Client: The target is bacterial molybdopterin-guanine dinucleotide biosynthesis protein B.

Target sequence: MRFMKPVVITGPSANTGKTELCCRLLRAFAGTQALKITRFHRESHCPVHGAHEHADDACDGCDPAPFGFELVTDQARLRTPGKDTDRFAQAGASAVLWLRAAPHVFEYALSAALKQLDMTRPLLIEGNSAAAVSALDAKVVVIWPQVTRGVKASVYPALKRCHHLVLVEAGEEPRRRWPPTLRQTCERLGLPQSRLPEPLWLGAQWWREQGALPELAQALQVELGQGLAFEATGP

Starting binder: GDDEDDEGLTPLQRRLKRLKRQLYARLDQYKEVRRRKARDGDSDADDAAEARLYREIAVLYHLAFAAFEAVEREEEAAR

Modelled complex:
Amino acid sequence: MRFMKPVVITGPSANTGKTELCCRLLRAFAGTQALKITRFHRESHCPVHGAHEHADDACDGCDPAPFGFELVTDQARLRTPGKDTDRFAQAGASAVLWLRAAPHVFEYALSAALKQLDMTRPLLIEGNSAAAVSALDAKVVVIWPQVTRGVKASVYPALKRCHHLVLVEAGEEPRRRWPPTLRQTCERLGLPQSRLPEPLWLGAQWWREQGALPELAQALQVELGQGLAFEATGP
Amino acid sequence: GDDEDDEGLTPLQRRLKRLKRQLYARLDQYKEVRRRKARDGDSDADDAAEARLYREIAVLYHLAFAAFEAVEREEEAAR
Repeated sequence: MRFMKPVVITGPSANTGKTELCCRLLRAFAGTQALKITRFHRESHCPVHGAHEHADDACDGCDPAPFGFELVTDQARLRTPGKDTDRFAQAGASAVLWLRAAPHVFEYALSAALKQLDMTRPLLIEGNSAAAVSALDAKVVVIWPQVTRGVKASVYPALKRCHHLVLVEAGEEPRRRWPPTLRQTCERLGLPQSRLPEPLWLGAQWWREQGALPELAQALQVELGQGLAFEATGP
Repeated sequence: GDDEDDEGLTPLQRRLKRLKRQLYARLDQYKEVRRRKARDGDSDADDAAEARLYREIAVLYHLAFAAFEAVEREEEAAR
């Protein structure tokens, strides 16, 4: 048995299409496992000092498990309506796990999560922080929309090791214009655009379409298509 | 091993690396104590070890987080 490379889906900020992209890939590749990563926001909401500074009720990092990470395997929590993990399950993920972790324990927590998964089968990981773990032999996908609300520094390692760059068109006509914040980020990092993969382009309203993402799916066939093929030799 | 190969690390990066190593070791020890209690039941020795490790992990967690933020600021300033 040979380990398959997980595919890590990353993006510059919240609501950039990462979850929808994951759902589309899960629909296209039956039997794929999904791991959702939620990173804690600030040290002031640290699990050790949880309530000594009041945390925003909307902050997922305000009630962490002891020691700064929690691997959620409980189906009731994973299938809570509206959660990204519930969307992954509805999209057909064969297993769904949710890892909540502070940045300084993340490598330890990720290792624990991966031990709960079958690394000989396809795995999608949604979350920038996995791309920063150099020991994780993974394919890194960066999705970048035309408009962002800032750029999280956690995407910088993903850009530097990017295997597939997914860009979204600005409007109905294919203009192939690089998002301004991506250009600015590359300039800030000293990362020439020629060092990035040739972009795979999605239409401006790609999230409304029900069809496959054929160019991206073909690019990920090795990582996401093989788990079922080696076991499903019959019908 | 890693101590001998710390060339190229800033003092803050070296501190973060040391704190993470210490923290991870305690997390492994804590998991082992918890597994042992689940398998064999509670004992005074395991209860004491669990409490000590909990306190040590809490301190190391806080120090490692502060060091992580200091390293991030250092790297931002160097760009």

Consultant: All structures and binding effects here come from computer prediction, not laboratory measurement.

Client: The first step is Y30M+E76R. Binder Tyr30, in helix 2, rests on target Phe67, while Glu76 in helix 3 has no steady contact. Is the predicted binding worse than at the start?

Consultant: Yes, it is worse, and no reliable pose emerges. Losing an aromatic partner for Phe67 may matter, though the charge reversal could too. The starting binder remains the working design.

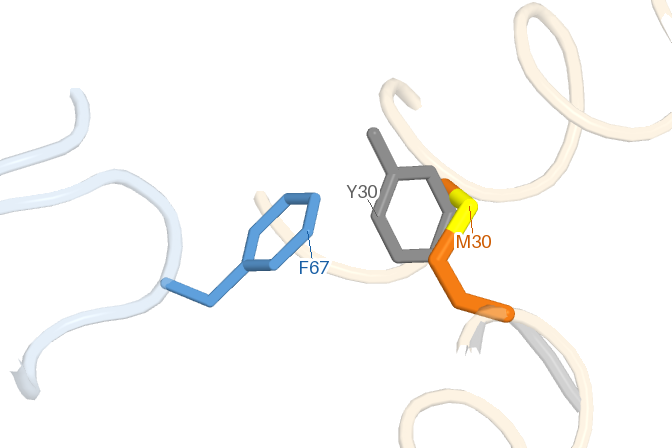
Y30M near target Phe67, overlaid on the earlier pose, with the old side chain gray, the new one orange and target residues blue. In every panel, a dashed line is a polar contact in that particular model; the text follows the consensus of the predictions, so the two can differ.

Client: Y54W+F68I changes helix 3, where Tyr54 touches target Phe67 and Phe68 touches target Pro103. Keep or toss?

Consultant: Toss; predicted binding worsens, and the placement is uncertain. Tryptophan may be too bulky, or isoleucine may cover the proline less well than a flat ring.

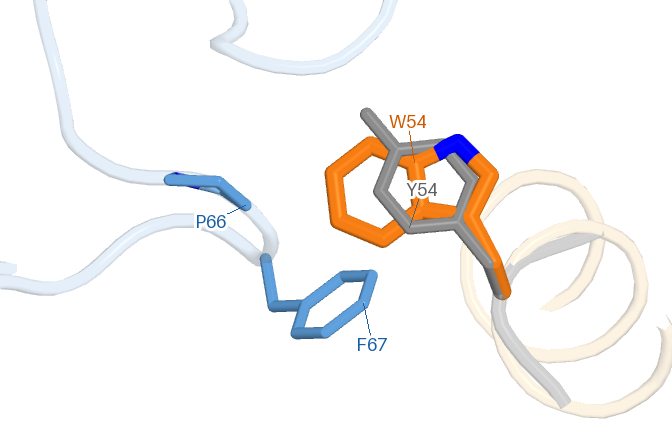
Y54W near target Pro66 and Phe67, overlaid on the earlier pose.

Client: In A58G+E69R, neither original helix 3 residue has a steady target contact. Is it expected to enhance or reduce affinity?

Consultant: Neither, so the working design stays. That fits peripheral positions, although the variant's pose is too uncertain to interpret.

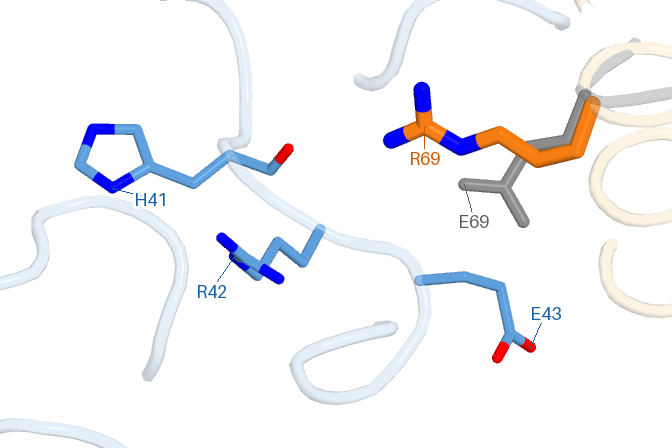
E69R near target His41, Arg42 and Glu43, overlaid on the earlier pose.

Client: L23R+L27I alters helix 2. Leu23 grazes target His104 and Val105, and Leu27 packs against target Phe67 and Tyr108. Is this a worse binder in the prediction?

Consultant: Yes, so it is dropped. There is no dependable pose, but a charge beside a hydrophobic patch, or branching close to the helix backbone, could disturb the fit.

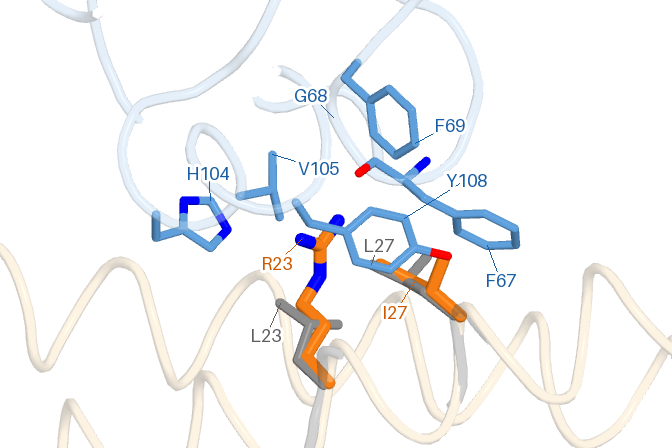
L23R+L27I near target Phe67, His104, Val105 and Tyr108, overlaid on the earlier pose.

Client: L27I+I57N changes Leu27 again, along with Ile57 in helix 3. Both lie against target Phe67. Keep or toss?

Consultant: Toss; computed binding worsens, with no settled pose. Isoleucine at 27 is common to two losses, which makes it suspect, but a polar asparagine beside Phe67 may also hurt.

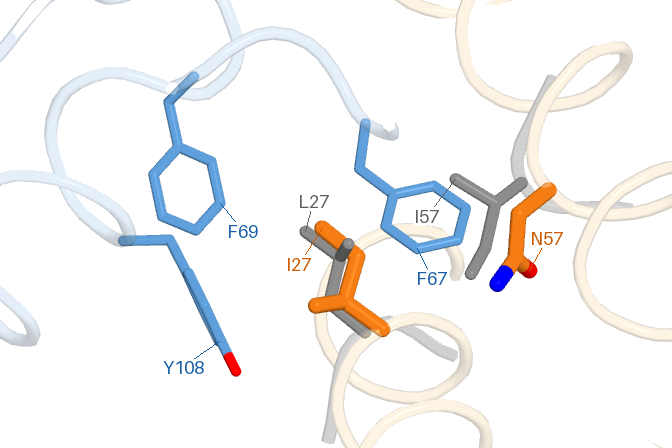
L27I+I57N with target Phe67, Phe69 and Tyr108.

Client: What about L27K+Y54F+F68Y? Leu27 meets target Phe67 and Tyr108, Tyr54 meets Phe67, and Phe68 meets Pro103. Enhancing or reducing?

Consultant: Expected to be reducing, so we discard it. The model cannot place it firmly. Burying lysine's charge among aromatic rings seems the likeliest cost, though a hydroxyl is also removed at 54 and added at 68.

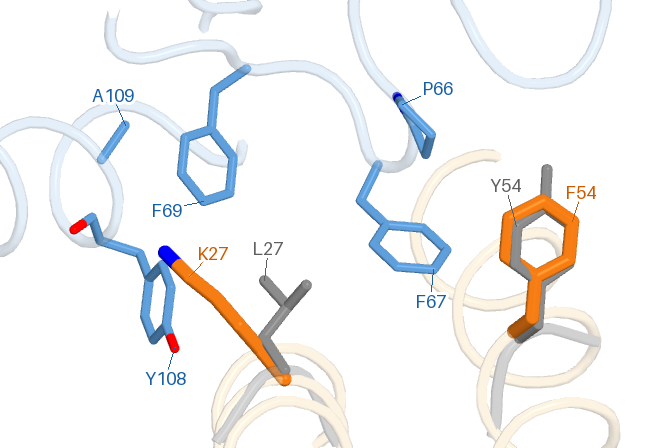
Y54F and L27K near target Pro66, Phe67, Phe69 and Tyr108, overlaid on the earlier pose.

Client: L27M+K31F replaces that same leucine and Lys31, a helix turn along, which only brushes target Tyr108. Is predicted binding worse?

Consultant: No, it is far better, and this becomes the working design. Met27 retains the contacts with Phe67 and Tyr108, while Phe31 packs against both and reaches target Phe69. Binder Lys20 and Phe68 also gain contact with target His104. A ring probably suits this aromatic cluster better than lysine does, with flexible methionine fitting alongside, but their contributions cannot be separated.

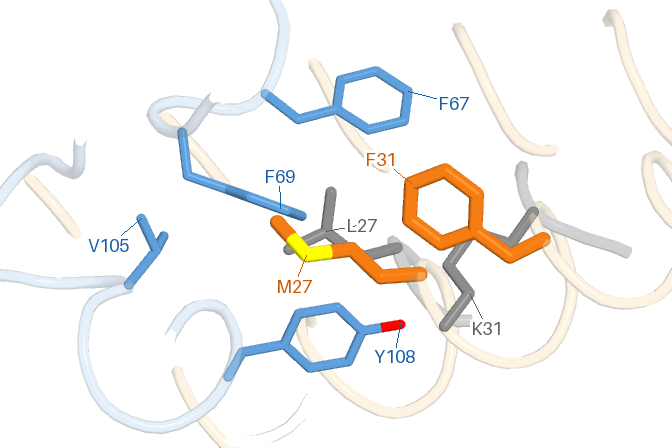
L27M+K31F with target Phe67, Phe69, Val105 and Tyr108.

Client: In L23N+Y61F, Leu23 skims target Val105, and Tyr61 in helix 3 sits against target Phe67, Gly68, His104 and Val105. Keep or toss?

Consultant: Toss; modelled binding worsens. Asn23 still skims Val105, but Phe61 loses it. Binder Lys20 leaves His104, although Tyr54 gains target Pro66. The tyrosine hydroxyl may help fill this site, or asparagine, a poor helix former, may be the problem.

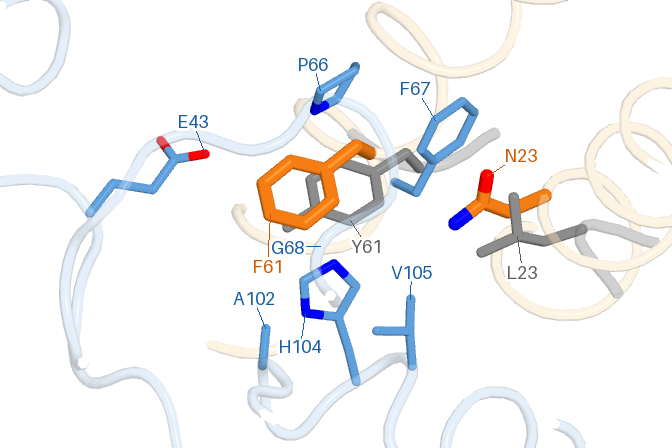
Y61F+L23N with target Phe67, Gly68, His104 and Val105.

Client: Next is D28T+F31V in helix 2. Asp28 hydrogen-bonds to target Tyr108 and lies against it, and Phe31 contacts Phe67, Phe69 and Tyr108. Enhancing or reducing?

Consultant: Expected to be reducing, so it is set aside. Thr28 hardly reaches Tyr108, Val31 only grazes Phe67 and Tyr108, and the binder shifts. These short, branched side chains seem unable to replace the hydrogen bonding and broad ring contact.

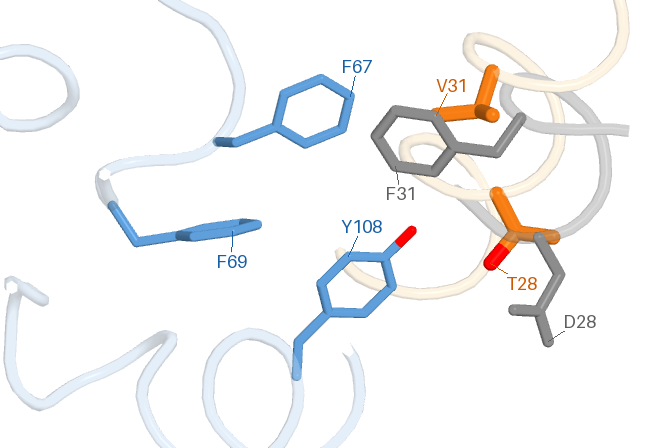
F31V+D28T with target Phe67, Phe69 and Tyr108.

Client: Consider L23P+I57V+E72L. Leu23 lightly touches target Val105, Ile57 packs against Phe67, and Glu72 in helix 3 forms a salt bridge with target Arg42. Is the computed binding worse?

Consultant: Yes, far worse, with no trustworthy pose, so it goes. Proline probably disrupts helix 2, and leucine cannot form the salt bridge.

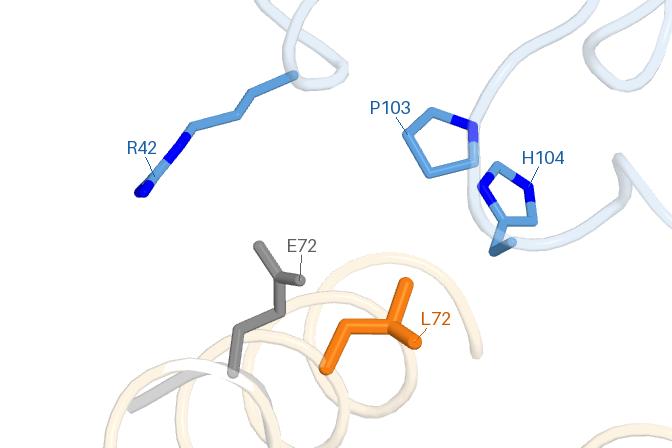
E72L with target Arg42, Pro103 and His104.

Client: F31Y+F68E changes two rings. Phe31 sits on the target's aromatic cluster, and Phe68 on target Pro103 and His104. Keep or toss?

Consultant: Toss; predicted binding worsens sharply, and the pose is unresolved. Glutamate likely covers Pro103 poorly, and a hydroxyl at 31 might be buried without a partner.

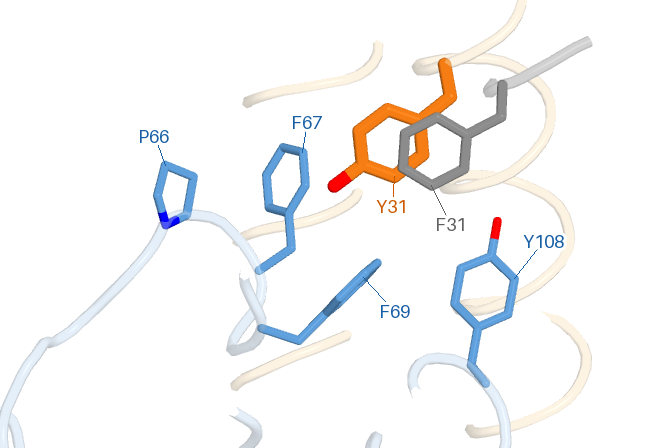
F31Y with target Pro66, Phe67, Phe69 and Tyr108.

Client: Now Y24L+D28A. Tyr24, in helix 2, hydrogen-bonds to target Glu107 and the His104 backbone, and packs against Val105 and Tyr108. Asp28 bonds to Tyr108. Enhancing or reducing?

Consultant: Expected to be strongly reducing, so we reject it. No clear pose forms. Neither new side chain can hydrogen-bond, which suggests that these polar contacts help hold helix 2 in position.

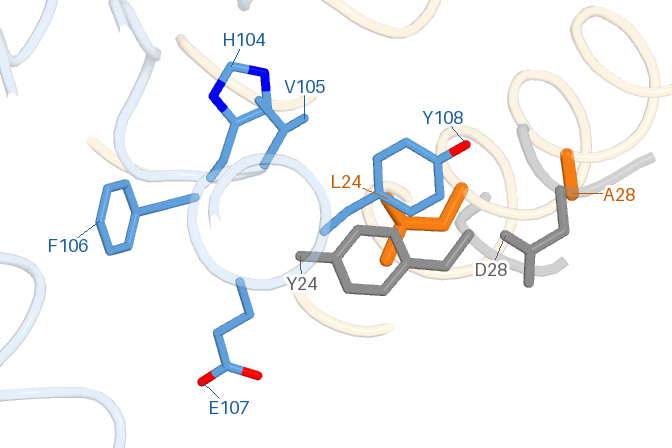
Y24L+D28A with target His104, Val105, Glu107 and Tyr108.

Client: Y24H+Y61F+F65E changes that same Tyr24, plus Tyr61 on target Phe67, Gly68, His104 and Val105, and Phe65 in helix 3 on His104. Is predicted binding worse?

Consultant: Yes, far worse, so it is dropped. The placement is unreliable, but all three original residues contact His104, and the hold on that loop may fail. Histidine may also be too short for Tyr24's hydrogen bonds.

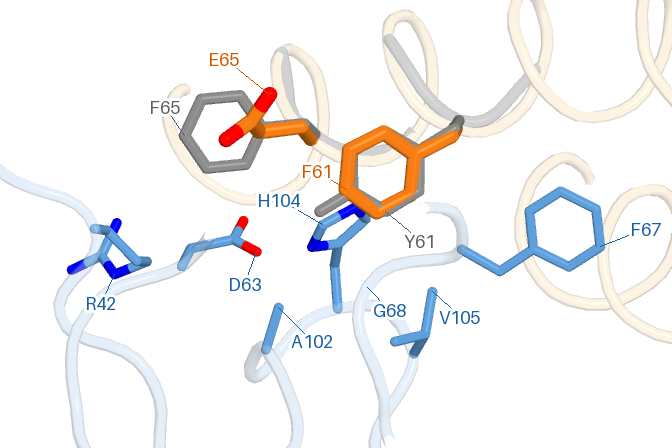
Y61F and F65E near target Phe67, Gly68, His104 and Val105, overlaid on the earlier pose.

Client: In I57G+F65L, Ile57 lies against target Phe67 and Phe65 against target His104. Keep or toss?

Consultant: Keep; predicted binding improves, giving a new working design. Gly57 hardly touches Phe67, and Leu65 retains His104. Binder Met27 gains target Phe69, and Tyr54 gains Pro66. Less bulk may let the helices settle differently, though the contacts do not show which mutation helps.

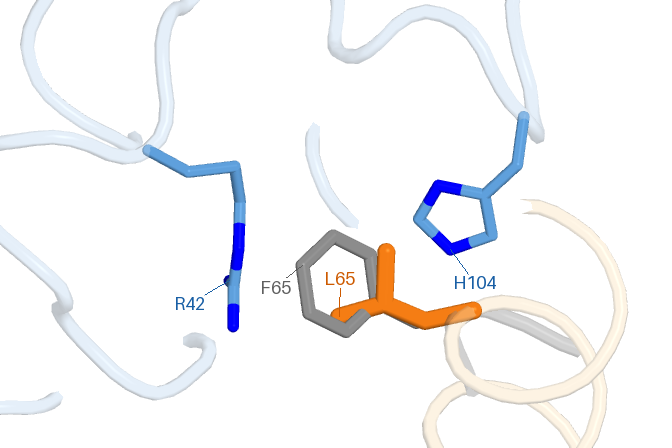
F65L with target Arg42 and His104.

Client: Then Y24W+Y30F+Y54L. Tyr24 bonds to target Glu107 and the His104 backbone. Tyr30 and Tyr54 both touch target Pro66 and Phe67, and Tyr54 also hydrogen-bonds to target His49. Enhancing or reducing?

Consultant: Expected to be reducing, so it is not kept. Trp24 rests on Glu107 and Tyr108 without the hydrogen bonds, Leu54 retains only Pro66, and Phe30 keeps both contacts. Binder Lys20 loses His104, and Met27 loses Phe69. The changes at 24 and 54 look the likelier causes.

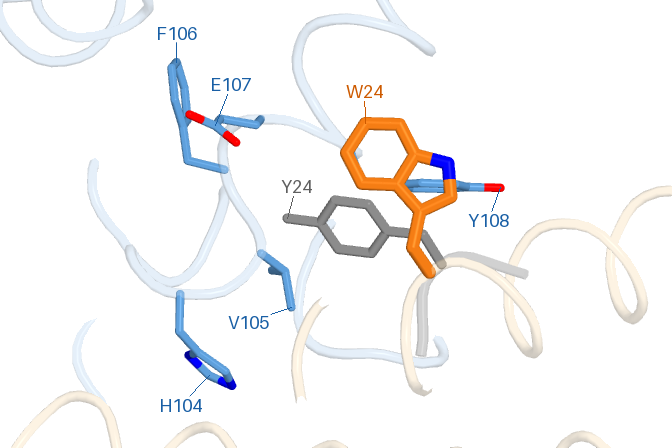
Y24W with target His104, Val105, Glu107 and Tyr108.

Client: In L23I+L65E+F68Y, Leu23 brushes target Phe67 and Val105, Leu65 touches His104, and Phe68 touches Pro103 and His104. Is modelled binding worse?

Consultant: Yes, far worse, with no firm pose, so we discard it. Glu65 and Tyr68 have each appeared in another losing step. A negative charge or extra hydroxyl may fit poorly near His104, but neither is tested alone.

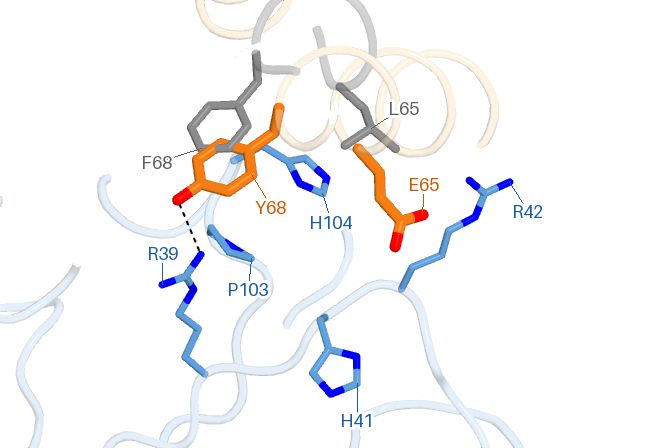
F68Y and L65E with target Arg42, Pro103 and His104.

Client: D47N+A58R+L65Q lies in helix 3. Asp47 has no steady contact, Ala58 grazes target Phe67, and Leu65 rests on target His104. Keep or toss?

Consultant: Keep; computed binding improves. Arg58 forms a salt bridge with target Glu43 and packs against Phe67, which binder Tyr54 gives up. Gln65 retains His104, and Asn47 stays clear of the target. Arginine's long chain and charged tip plausibly explain the gain, though the three mutations come together.

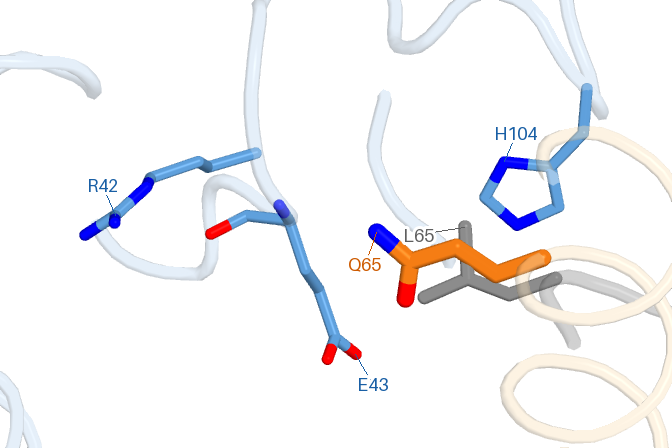
L65Q with target Arg42, Glu43 and His104.

Client: Which design is best overall?

Consultant: This one, carrying L27M+K31F+D47N+I57G+A58R+F65Q relative to the start. Its predicted binding is far better than the starting binder's, and its modelled interface is confident.

Final binder: GDDEDDEGLTPLQRRLKRLKRQLYARMDQYFEVRRRKARDGDSDADNAAEARLYREGRVLYHLAQAAFEAVEREEEAAR

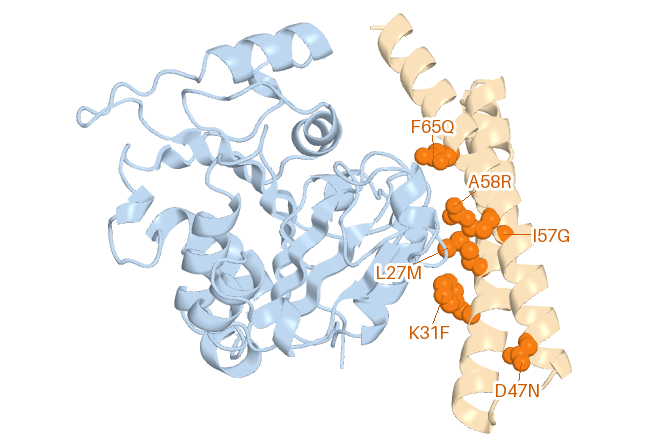
The final complex, with the target pale blue, the binder pale orange and side chains that differ from the start as orange spheres.

Client: What does this target want from a binder?

Consultant: The predictions favor hydrophobic cover for target Phe67, Phe69 and Tyr108, supplied by binder Met27 and Phe31, with rings at 30 and 54 beside target Pro66. They favor polar anchors around that patch: Tyr24 bonding to Glu107 and the His104 backbone, Asp28 to Tyr108, and salt bridges from Lys20 to Glu107 and Arg58 to Glu43. The target loop from Pro103 to Val105 suits binder Tyr61, Phe68 and a neutral leucine or glutamine at 65, while 57 can be as small as glycine.

They disfavor proline within helix 2, isoleucine or lysine at 27, valine or tyrosine at 31, glutamate at 65, and replacing Leu23, Tyr24, Asp28, Tyr61 or Phe68. Every step combines mutations, so these single-position preferences remain inferences.